# Stepwise replacements in a minibinder against a Streptomyces protein

The target was a tetratricopeptide repeat-containing protein from Streptomyces.

Target sequence: MQLGRLDLAERTLRGALGQVALAEGQSFRRRGVVLANLAAIGVKRKDPEQVVAYGRQALHLAQESSSGYVVRRLQALRADFGGLAHDVRVAELDAEIDALSATHREG

Starting binder sequence: SPFDEPETPEEALTTLEIFVDPKNKEATLKLFEIQLEFLKKKPDIEILKDMINMIKEFIKNEVKDKELKKELKKILKEVKKFYKKVSN

Folding the sequences together gives this model.
């Protein structure tokens, strides 16, 4: 019966995101995971706006850092989209993640 | 609670990635203790490899406290040794 504490999880993740090292982009792995998990809370809430807002930040981070790890964490997020992928903005995010993954495979 | 035992190896690593705090030495070390004990029972080669990289990055970029850094280096050595054991 224990419901997820999504509000607490979100506050904790936002706090982690505000840490100086993460905010300055020095820990790309942790920052990417925090952003991906904030997007994952949006998935659990069926909130496409939250998914896109944090998902795009994680995508941008993956592009800037050339991080295969962050790309892999974004790919894991896509598995849970389900019906949210019918939202135009989520579908665009999904396609962008796929495109970035293809670029990393060839490069 | 991040101090509860995880259900999967992926959850163990994700818990560390989200909840470690370089300003809270005792809580951070407790999290590593719990998650590493889980991974010793349910090892996952890729997760252990990712955990090694996470610890290295965390020490390098975020940890300023000398005692925490010393303890994390001990943990890193332990994880590397276990990774080599299960990779064979």
């Amino acid at each position: 019966m224990q419901l997820g504490r999504l509000d607490l999880a979100e506050r904790t993740l936002r706090g982690a995101l505000g840490q100086v090292a993460l905010a300055e982009g020095q820990s790309f792995r942790r920052r990417g995971v925090v952003l991906a998990n904030l997007a994952a809370i949006g998935v659990k809430r069926k909130d496409p706006e939250q998914v896109v807002a944090y998902g795009r930040q994680a995508l941008h981070l993956a592009q800037e850092s050339s991080s295969g790890y962050v790309v892999r964490r974004l790919q894991a997020l896509r598995a849970d989209f389900g019906g949210l992928a019918h939202d135009v903005r989520v579908a665009e995010l999904d396609a962008e993640i796929d495109a970035l993954s293809a670029t990393h495979r060839e490069g | 609670s991040p101090f509860d035992e995880p259900e999967t190896p992926e959850e163990a690593l994700t818990t560390l990635e989200i909840f470690v705090d370089p300003k809270n030495k005792e809580a951070t070390l407790k999290l590593f203790e719990i998650q590493l004990e889980f991974l010793k029972k349910k090892p996952d080669i890729e997760i252990l490899k990712d955990m090694i990289n996470m610890i290295k990055e965390f020490i390098k970029n975020e940890v300023k406290d000398k005692e925490l850094k010393k303890e994390l280096k001990k943990i890193l050595k332990e994880v590397k040794k276990f990774y080599k054991k299960v990779s064979n």

All structures and binding outcomes here were computed predictions, and none was checked by experiment.

## 1. I18F

The starting binder served as the first template, meaning the best design so far, on which each mutant was built. Its I18, in helix 1, rested against target L13 and N37. With I18F, predicted affinity fell sharply. The mutant could not be placed reliably on the target, perhaps because a rigid ring did not fit the space occupied by the smaller, branched isoleucine.

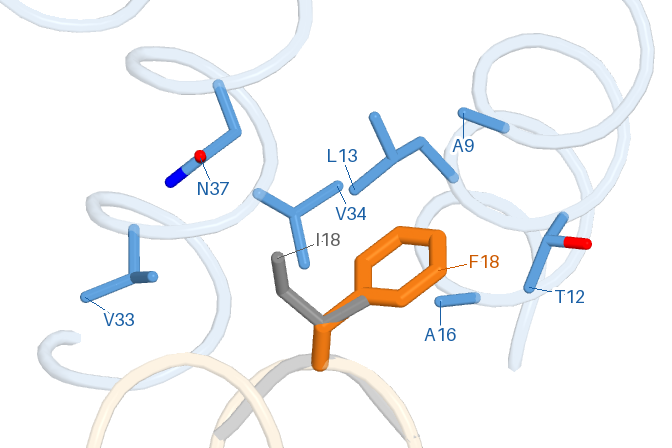
I18F laid onto the template's pose near target L13 and N37, with the old side chain gray, the new one orange and target residues blue. Each close-up shows one of several predicted models, with close polar atoms joined by dashes; the text goes by what most predictions agree on, which may be fewer bonds.

## 2. E62N

Binder E62, in helix 3, lay against target S27 and R30, hydrogen bonding to the serine and forming a salt bridge with the arginine. E62N scored far below the template. No dependable binding mode emerged. Asparagine is shorter and neutral, so it probably lacked both the reach and the charge to hold target R30.

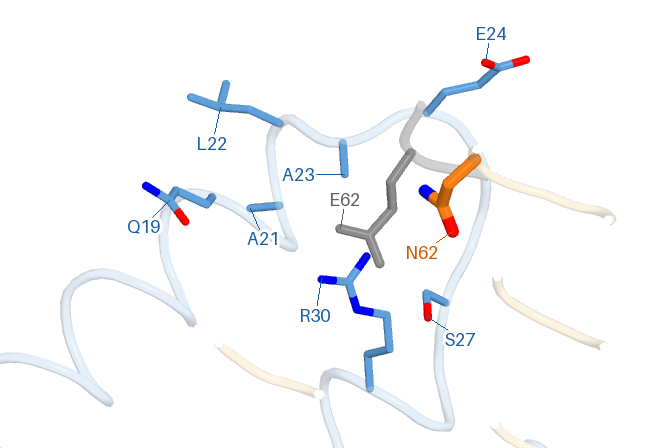
E62N beside target A23, S27 and R30.

## 3. F58D

F58D put a small acid in place of a helix 3 ring that leaned on target R30. The replacement was expected to reduce affinity greatly, and it left the binder's position uncertain. Although aspartate can pair with arginine, this site may have needed a large nonpolar surface, either against the target or within the binder's own fold.

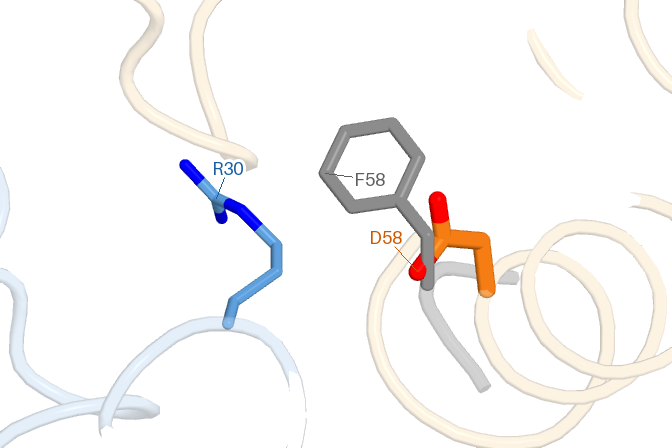
F58D laid onto the template's pose, with target R30.

## 4. E17F

Binder E17, in helix 1, touched target V33, hydrogen bonded to Y69, formed a salt bridge with R73 and made a backbone hydrogen bond to R30. Predicted affinity fell with E17F.

The ring lay against target R29, R30, V33 and Y69 and kept the backbone bond. Binder E10 picked up a salt bridge with target R73, while binder T14 lost its hydrogen bond there. In this template, the added packing apparently did not repay the polar bonds given up.

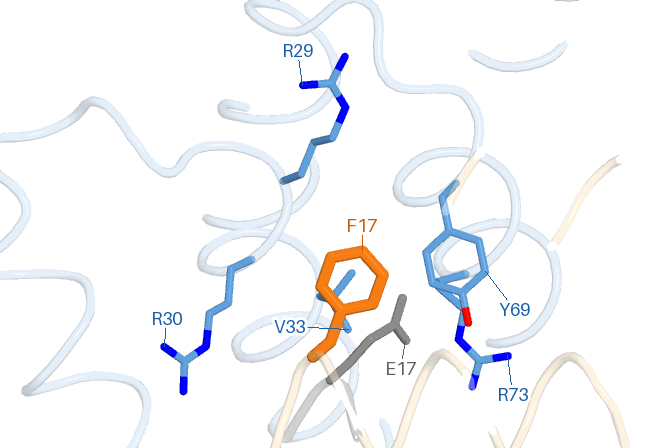
E17F among target R29, R30, V33, Y69 and R73.

## 5. F58H

F58H exchanged the phenylalanine resting on target R30 for a smaller, more polar ring. This mutant scored far below the template and had no well-defined pose. Taken with F58D, it suggested that the position depended on hydrophobic bulk, for which a ring shape alone was no substitute.

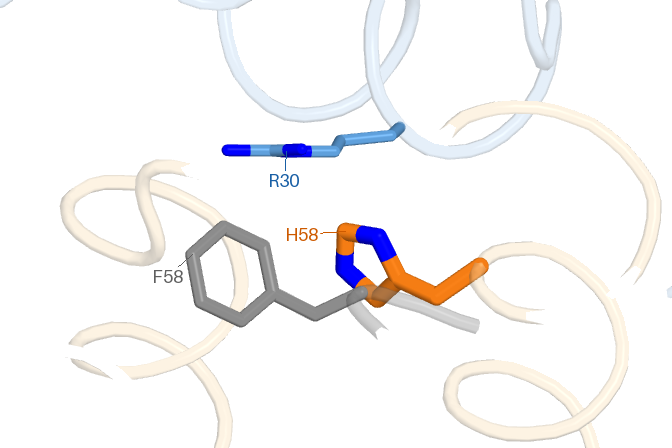
F58H next to target R30.

## 6. D21Y

Binder D21, in the loop after helix 1, only grazed target Q19. D21Y brought a steep fall in predicted affinity, and the complex could not be modelled with confidence. So faint a contact did not explain the result, though a bulky ring might have disturbed the loop's shape.

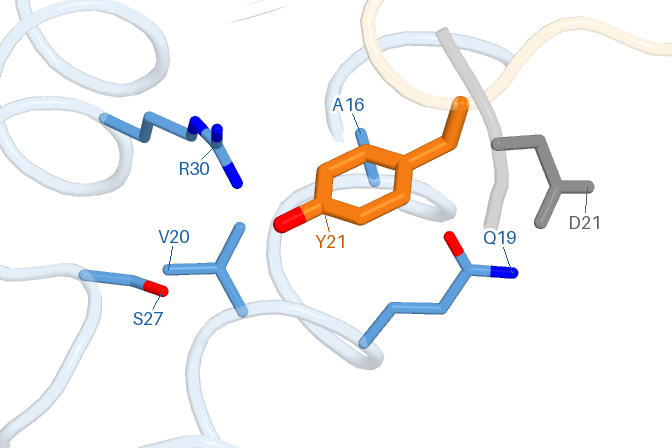
D21Y near target A16, Q19 and R30.

## 7. T14Q, D50Q and N53Y

This mutant combined T14Q in helix 1 with D50Q and N53Y in helix 3. In the template, T14 hydrogen bonded to target R73, D50 touched target Y69 and paired with R72, and N53 lay against target R29. The combination was expected to reduce affinity.

The binder shifted. Its Q14 only brushed target N37, Q50 had no lasting partner, and Y53 settled on target Y69 and R72. Binder I18 and F19 also left target L13 and T12. The lost polar bonds and displaced helix 1 contacts plausibly contributed, but no single replacement could be blamed.

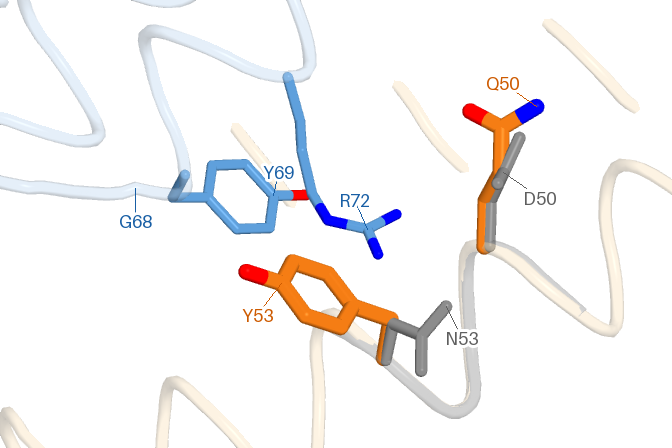
N53Y and D50Q near target G68, Y69 and R72, with the old binder laid onto the new pose.

## 8. N61D

Binder N61, in helix 3, touched target Q26 and hydrogen bonded to its backbone. N61D, which kept the size and added a negative charge, scored above the template and was carried forward.

D61 lay against target G25 and S27, hydrogen bonded to the backbone of Q26 and S27, and made a backbone-to-backbone bond with G25. Binder K64 also gained a salt bridge with target E24, although binder F58 eased away from target R30. A carboxylate accepts hydrogen bonds from backbone NH groups well, which probably suited this target loop.

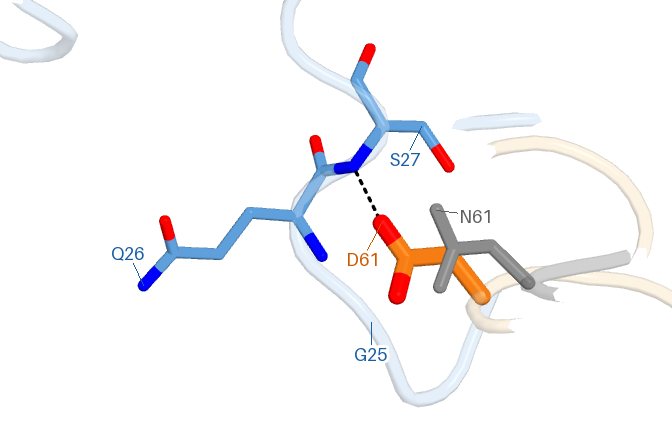
N61D beside target G25, Q26 and S27.

## 9. E17R, F19L and F58L

In the new template, E17 bonded to target R30, Y69 and R73, F19 rested on target T12, and F58 only skimmed target R30. When E17R, F19L and F58L were made together, predicted affinity fell a long way. No trustworthy pose remained. An arginine among the target's arginines may have been repelled, and the leucines may have left gaps, but these effects were not separated.

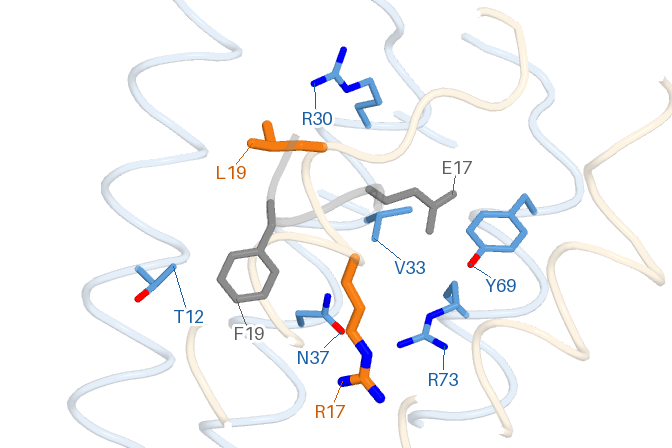
E17R and F19L with target T12, R30, Y69 and R73.

## 10. T14D

T14D placed an acid where the binder's threonine hydrogen bonded to target R73. Predicted affinity was essentially unchanged, and the template was kept.

In a shifted pose, D14 formed a salt bridge with target R73, hydrogen bonded to N37 and Y69, and touched V33. Meanwhile binder E17 lost its own bonds to target Y69 and R73. The two acids seemed to compete for the same partners, so the gains and losses may have cancelled.

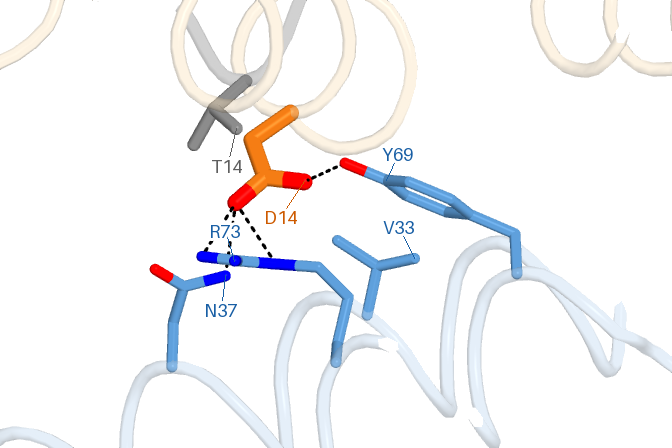
T14D among target V33, N37, Y69 and R73.

## 11. E46Q

Binder E46, in helix 3, had no persistent contact with the target. Its neutral counterpart, E46Q, scored far below the template. Q46 just reached target R72, and binder E57 lost its packing against target F28. These small changes did not account for so large a drop; weaker long-range attraction to an arginine-rich surface was one possibility.

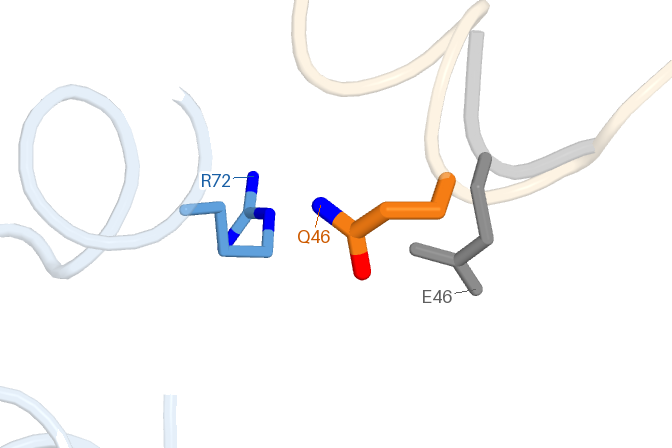
E46Q near target R72.

## 12. L13E

Binder L13, in helix 1, sat against target Y69. L13E was expected to reduce affinity severely, and it gave no reliable binding geometry. Leucine offered the tyrosine ring a nonpolar surface, whereas glutamate would probably have had to shed water at a cost, even with target arginines nearby.

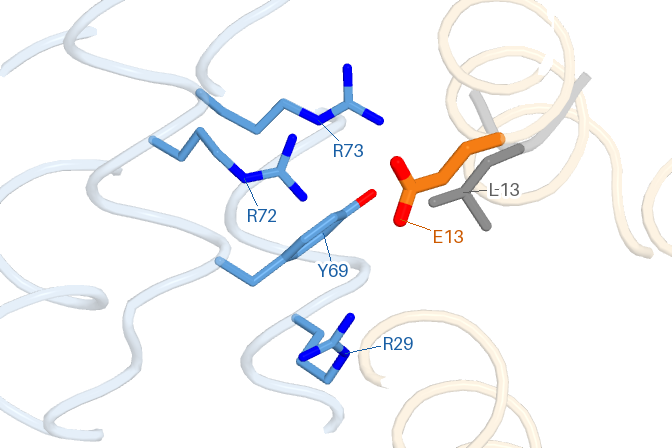
L13E with target R29, Y69, R72 and R73.

## 13. E57Y

Binder E57, in helix 3, nestled against target S27, F28 and R29 and hydrogen bonded to the backbone of F28, R29 and R30. Predicted affinity fell heavily with E57Y.

The tyrosine lay on target R29 and Y69, and the binder moved, losing several helix 1 contacts. The glutamate had probably capped the free NH groups at the start of a target helix, a job for which tyrosine was poorly suited.

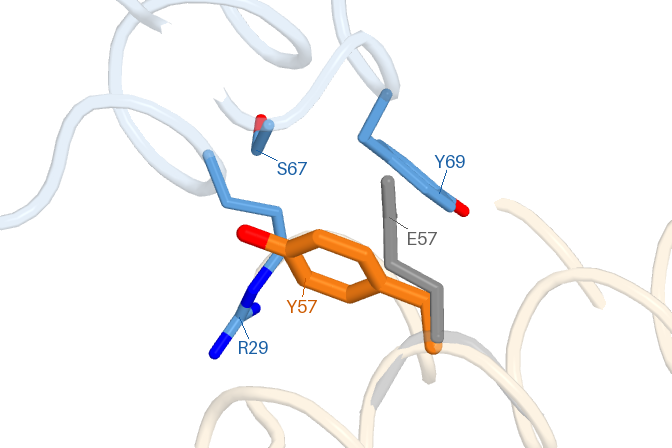
E57Y near target R29, S67 and Y69, with the old binder laid onto the new pose.

## 14. E67K

E67K reversed the charge of a helix 4 residue that had no regular partner on the target. The mutant scored below the template. K67 found no partner either, but binder D61 lost its backbone bond with target G25. Direct contacts at position 67 offered no explanation, so any effect was presumably indirect.

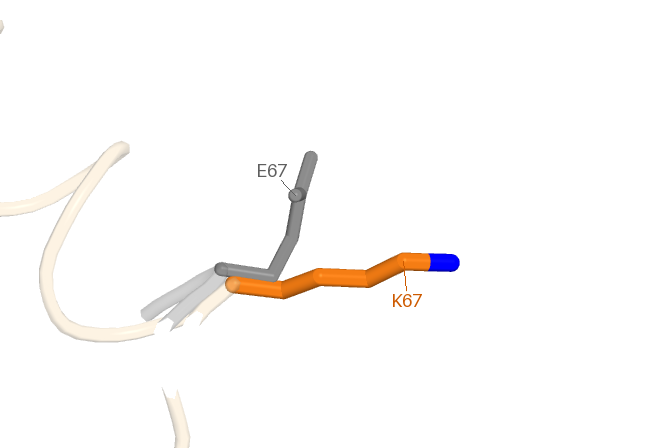
E67K, with no target residue close enough to be drawn.

## 15. E57S

E57S shortened the binder side chain that bonded to the backbone of target F28, R29 and R30. It was expected to reduce affinity by a wide margin.

Serine made only glancing contact with target R29, and binder N53 and D61 lost contacts with target R29 and G25, respectively. Since both a large and a small replacement had fared badly, glutamate's combination of reach and charge was the likely requirement.

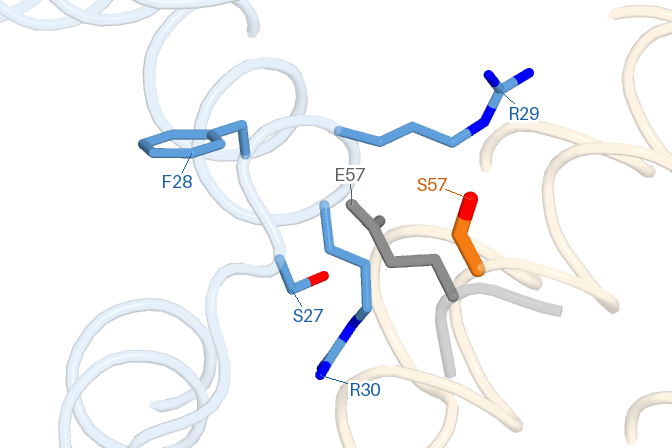
E57S beside target S27, F28, R29 and R30.

## 16. E17Y, D21N and E78K

E17Y, D21N and E78K were introduced together. Binder E17 had touched target V33 and bonded to R30, Y69 and R73; binder D21 by now hydrogen bonded to target Q19; and E78, in binder helix 4, had no stable contact. Predicted affinity rose, and all three replacements entered the template.

Y17 spread across target R29, R30, V33 and Y69 and kept the backbone bond to R30, while binder I18 gained another to that arginine. N21 only brushed target Q19, and K78 stayed clear of the target. Broad aromatic packing may have helped, but E17F had made the same contacts and scored below its template. The difference could have come from the tyrosine hydroxyl, the accompanying replacements or the presence of binder D61.

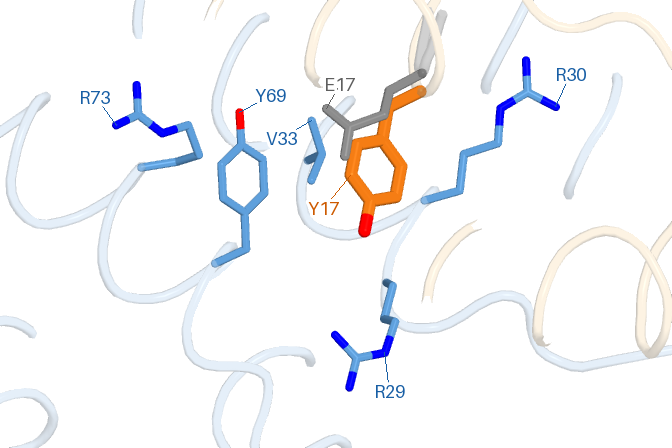
E17Y among target R29, R30, V33, Y69 and R73.

## 17. T14D

In this template, binder T14 hydrogen bonded to target Y69. Here T14D was expected to enhance affinity, and the mutant became the template.

D14 hydrogen bonded to target N37 and Y69 and formed a salt bridge with R73. Binder E10 also paired with target R72, and binder N21 bonded to target Q19. The same replacement had made no real difference in mutant 10. With the glutamate gone from binder position 17, the aspartate probably added interactions without taking them from a neighbour.

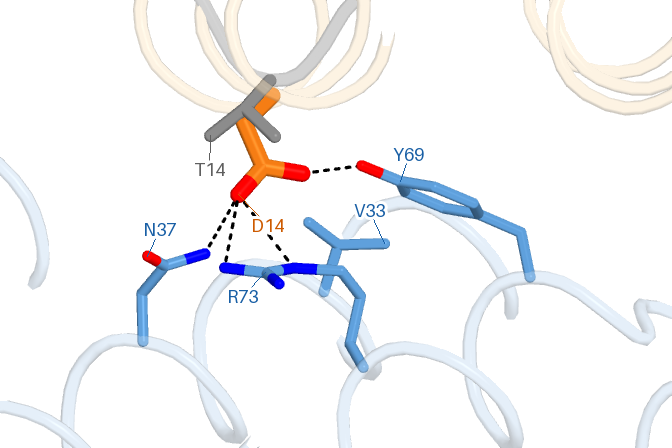
T14D with target V33, N37, Y69 and R73.

## 18. D14I, V20F and K64Q

Binder D14 bonded to target N37, Y69 and R73. In the binder's loops, V20 touched target R30 and made a backbone bond to it, and K64 paired with target E24. The mutant carrying D14I, V20F and K64Q scored far below the template.

I14 scarcely reached the former partners of D14, and binder E10 lost its hold on target Y69 and R72. F20 kept the valine's contacts, while Q64 touched target E24 without a salt bridge. Loss of charge pairs was a likely cause, though each replacement's share was unknown.

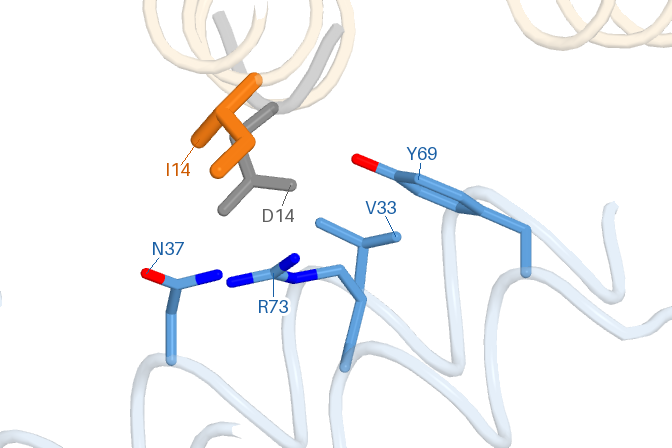
D14I near target V33, N37, Y69 and R73.

## 19. N21F

Binder N21 lay against target Q19 and hydrogen bonded to it. With N21F, predicted affinity fell steeply. The ring still touched target Q19 but made no hydrogen bond, and binder V20 lost its packing on target R30. Together with D21Y, this suggested that the loop accommodated a small polar residue here more readily than an aromatic one.

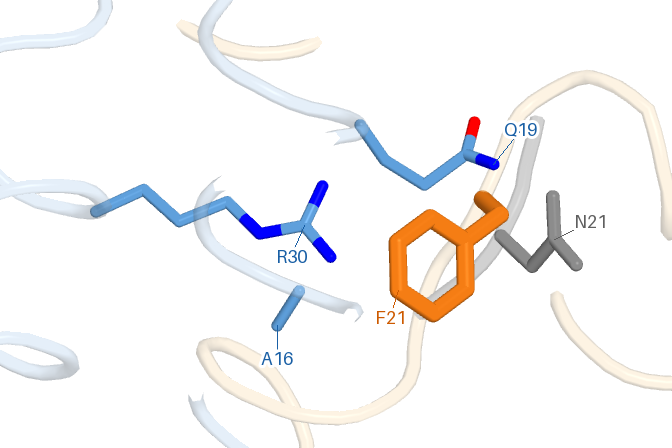
N21F beside target A16, Q19 and R30.

## The final design and what the predictions favored

The best design was mutant 17, which carried T14D, E17Y, D21N, N61D and E78K. It scored far above the starting binder, and its interface was predicted with confidence.

Final binder sequence: SPFDEPETPEEALDTLYIFVNPKNKEATLKLFEIQLEFLKKKPDIEILKDMINMIKEFIKDEVKDKELKKELKKILKKVKKFYKKVSN

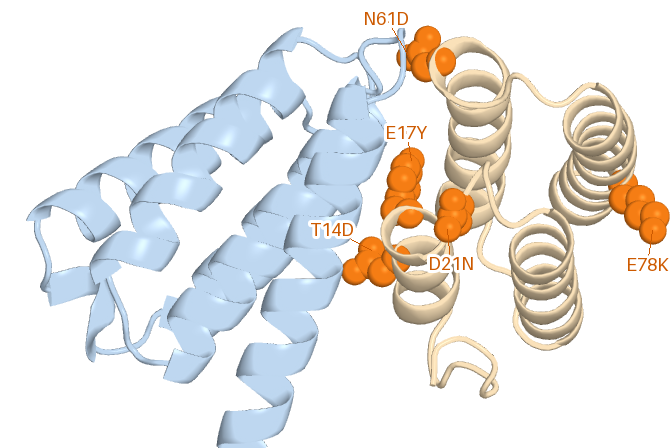
The whole final complex, with the target pale blue, the binder pale orange and the side chains that differ from the start as orange spheres.

The predictions favored well-placed acids against this arginine-rich target. On binder helix 3, that meant glutamate at 57 for the backbone of target F28 to R30, aspartate at 61 for the target loop from G25 to S27, and glutamate at 62 for target S27 and R30. A lysine at binder position 64 complemented target E24.

On binder helix 1, they favored aspartate at 14, facing target N37, Y69 and R73, in a design with tyrosine at 17 in place of a second acid. Nonpolar binder residues completed the surface: L13 on target Y69, I18 on target L13 and F19 on target T12. Binder position 21 suited a small polar side chain.

The predictions disfavored aromatic rings at binder positions 18, 21 and 57, an acid at 13, polar residues at 58, and loss of the carboxylates at 57 and 62. They also favored keeping binder E46 and E67, even though neither made steady contact with the target.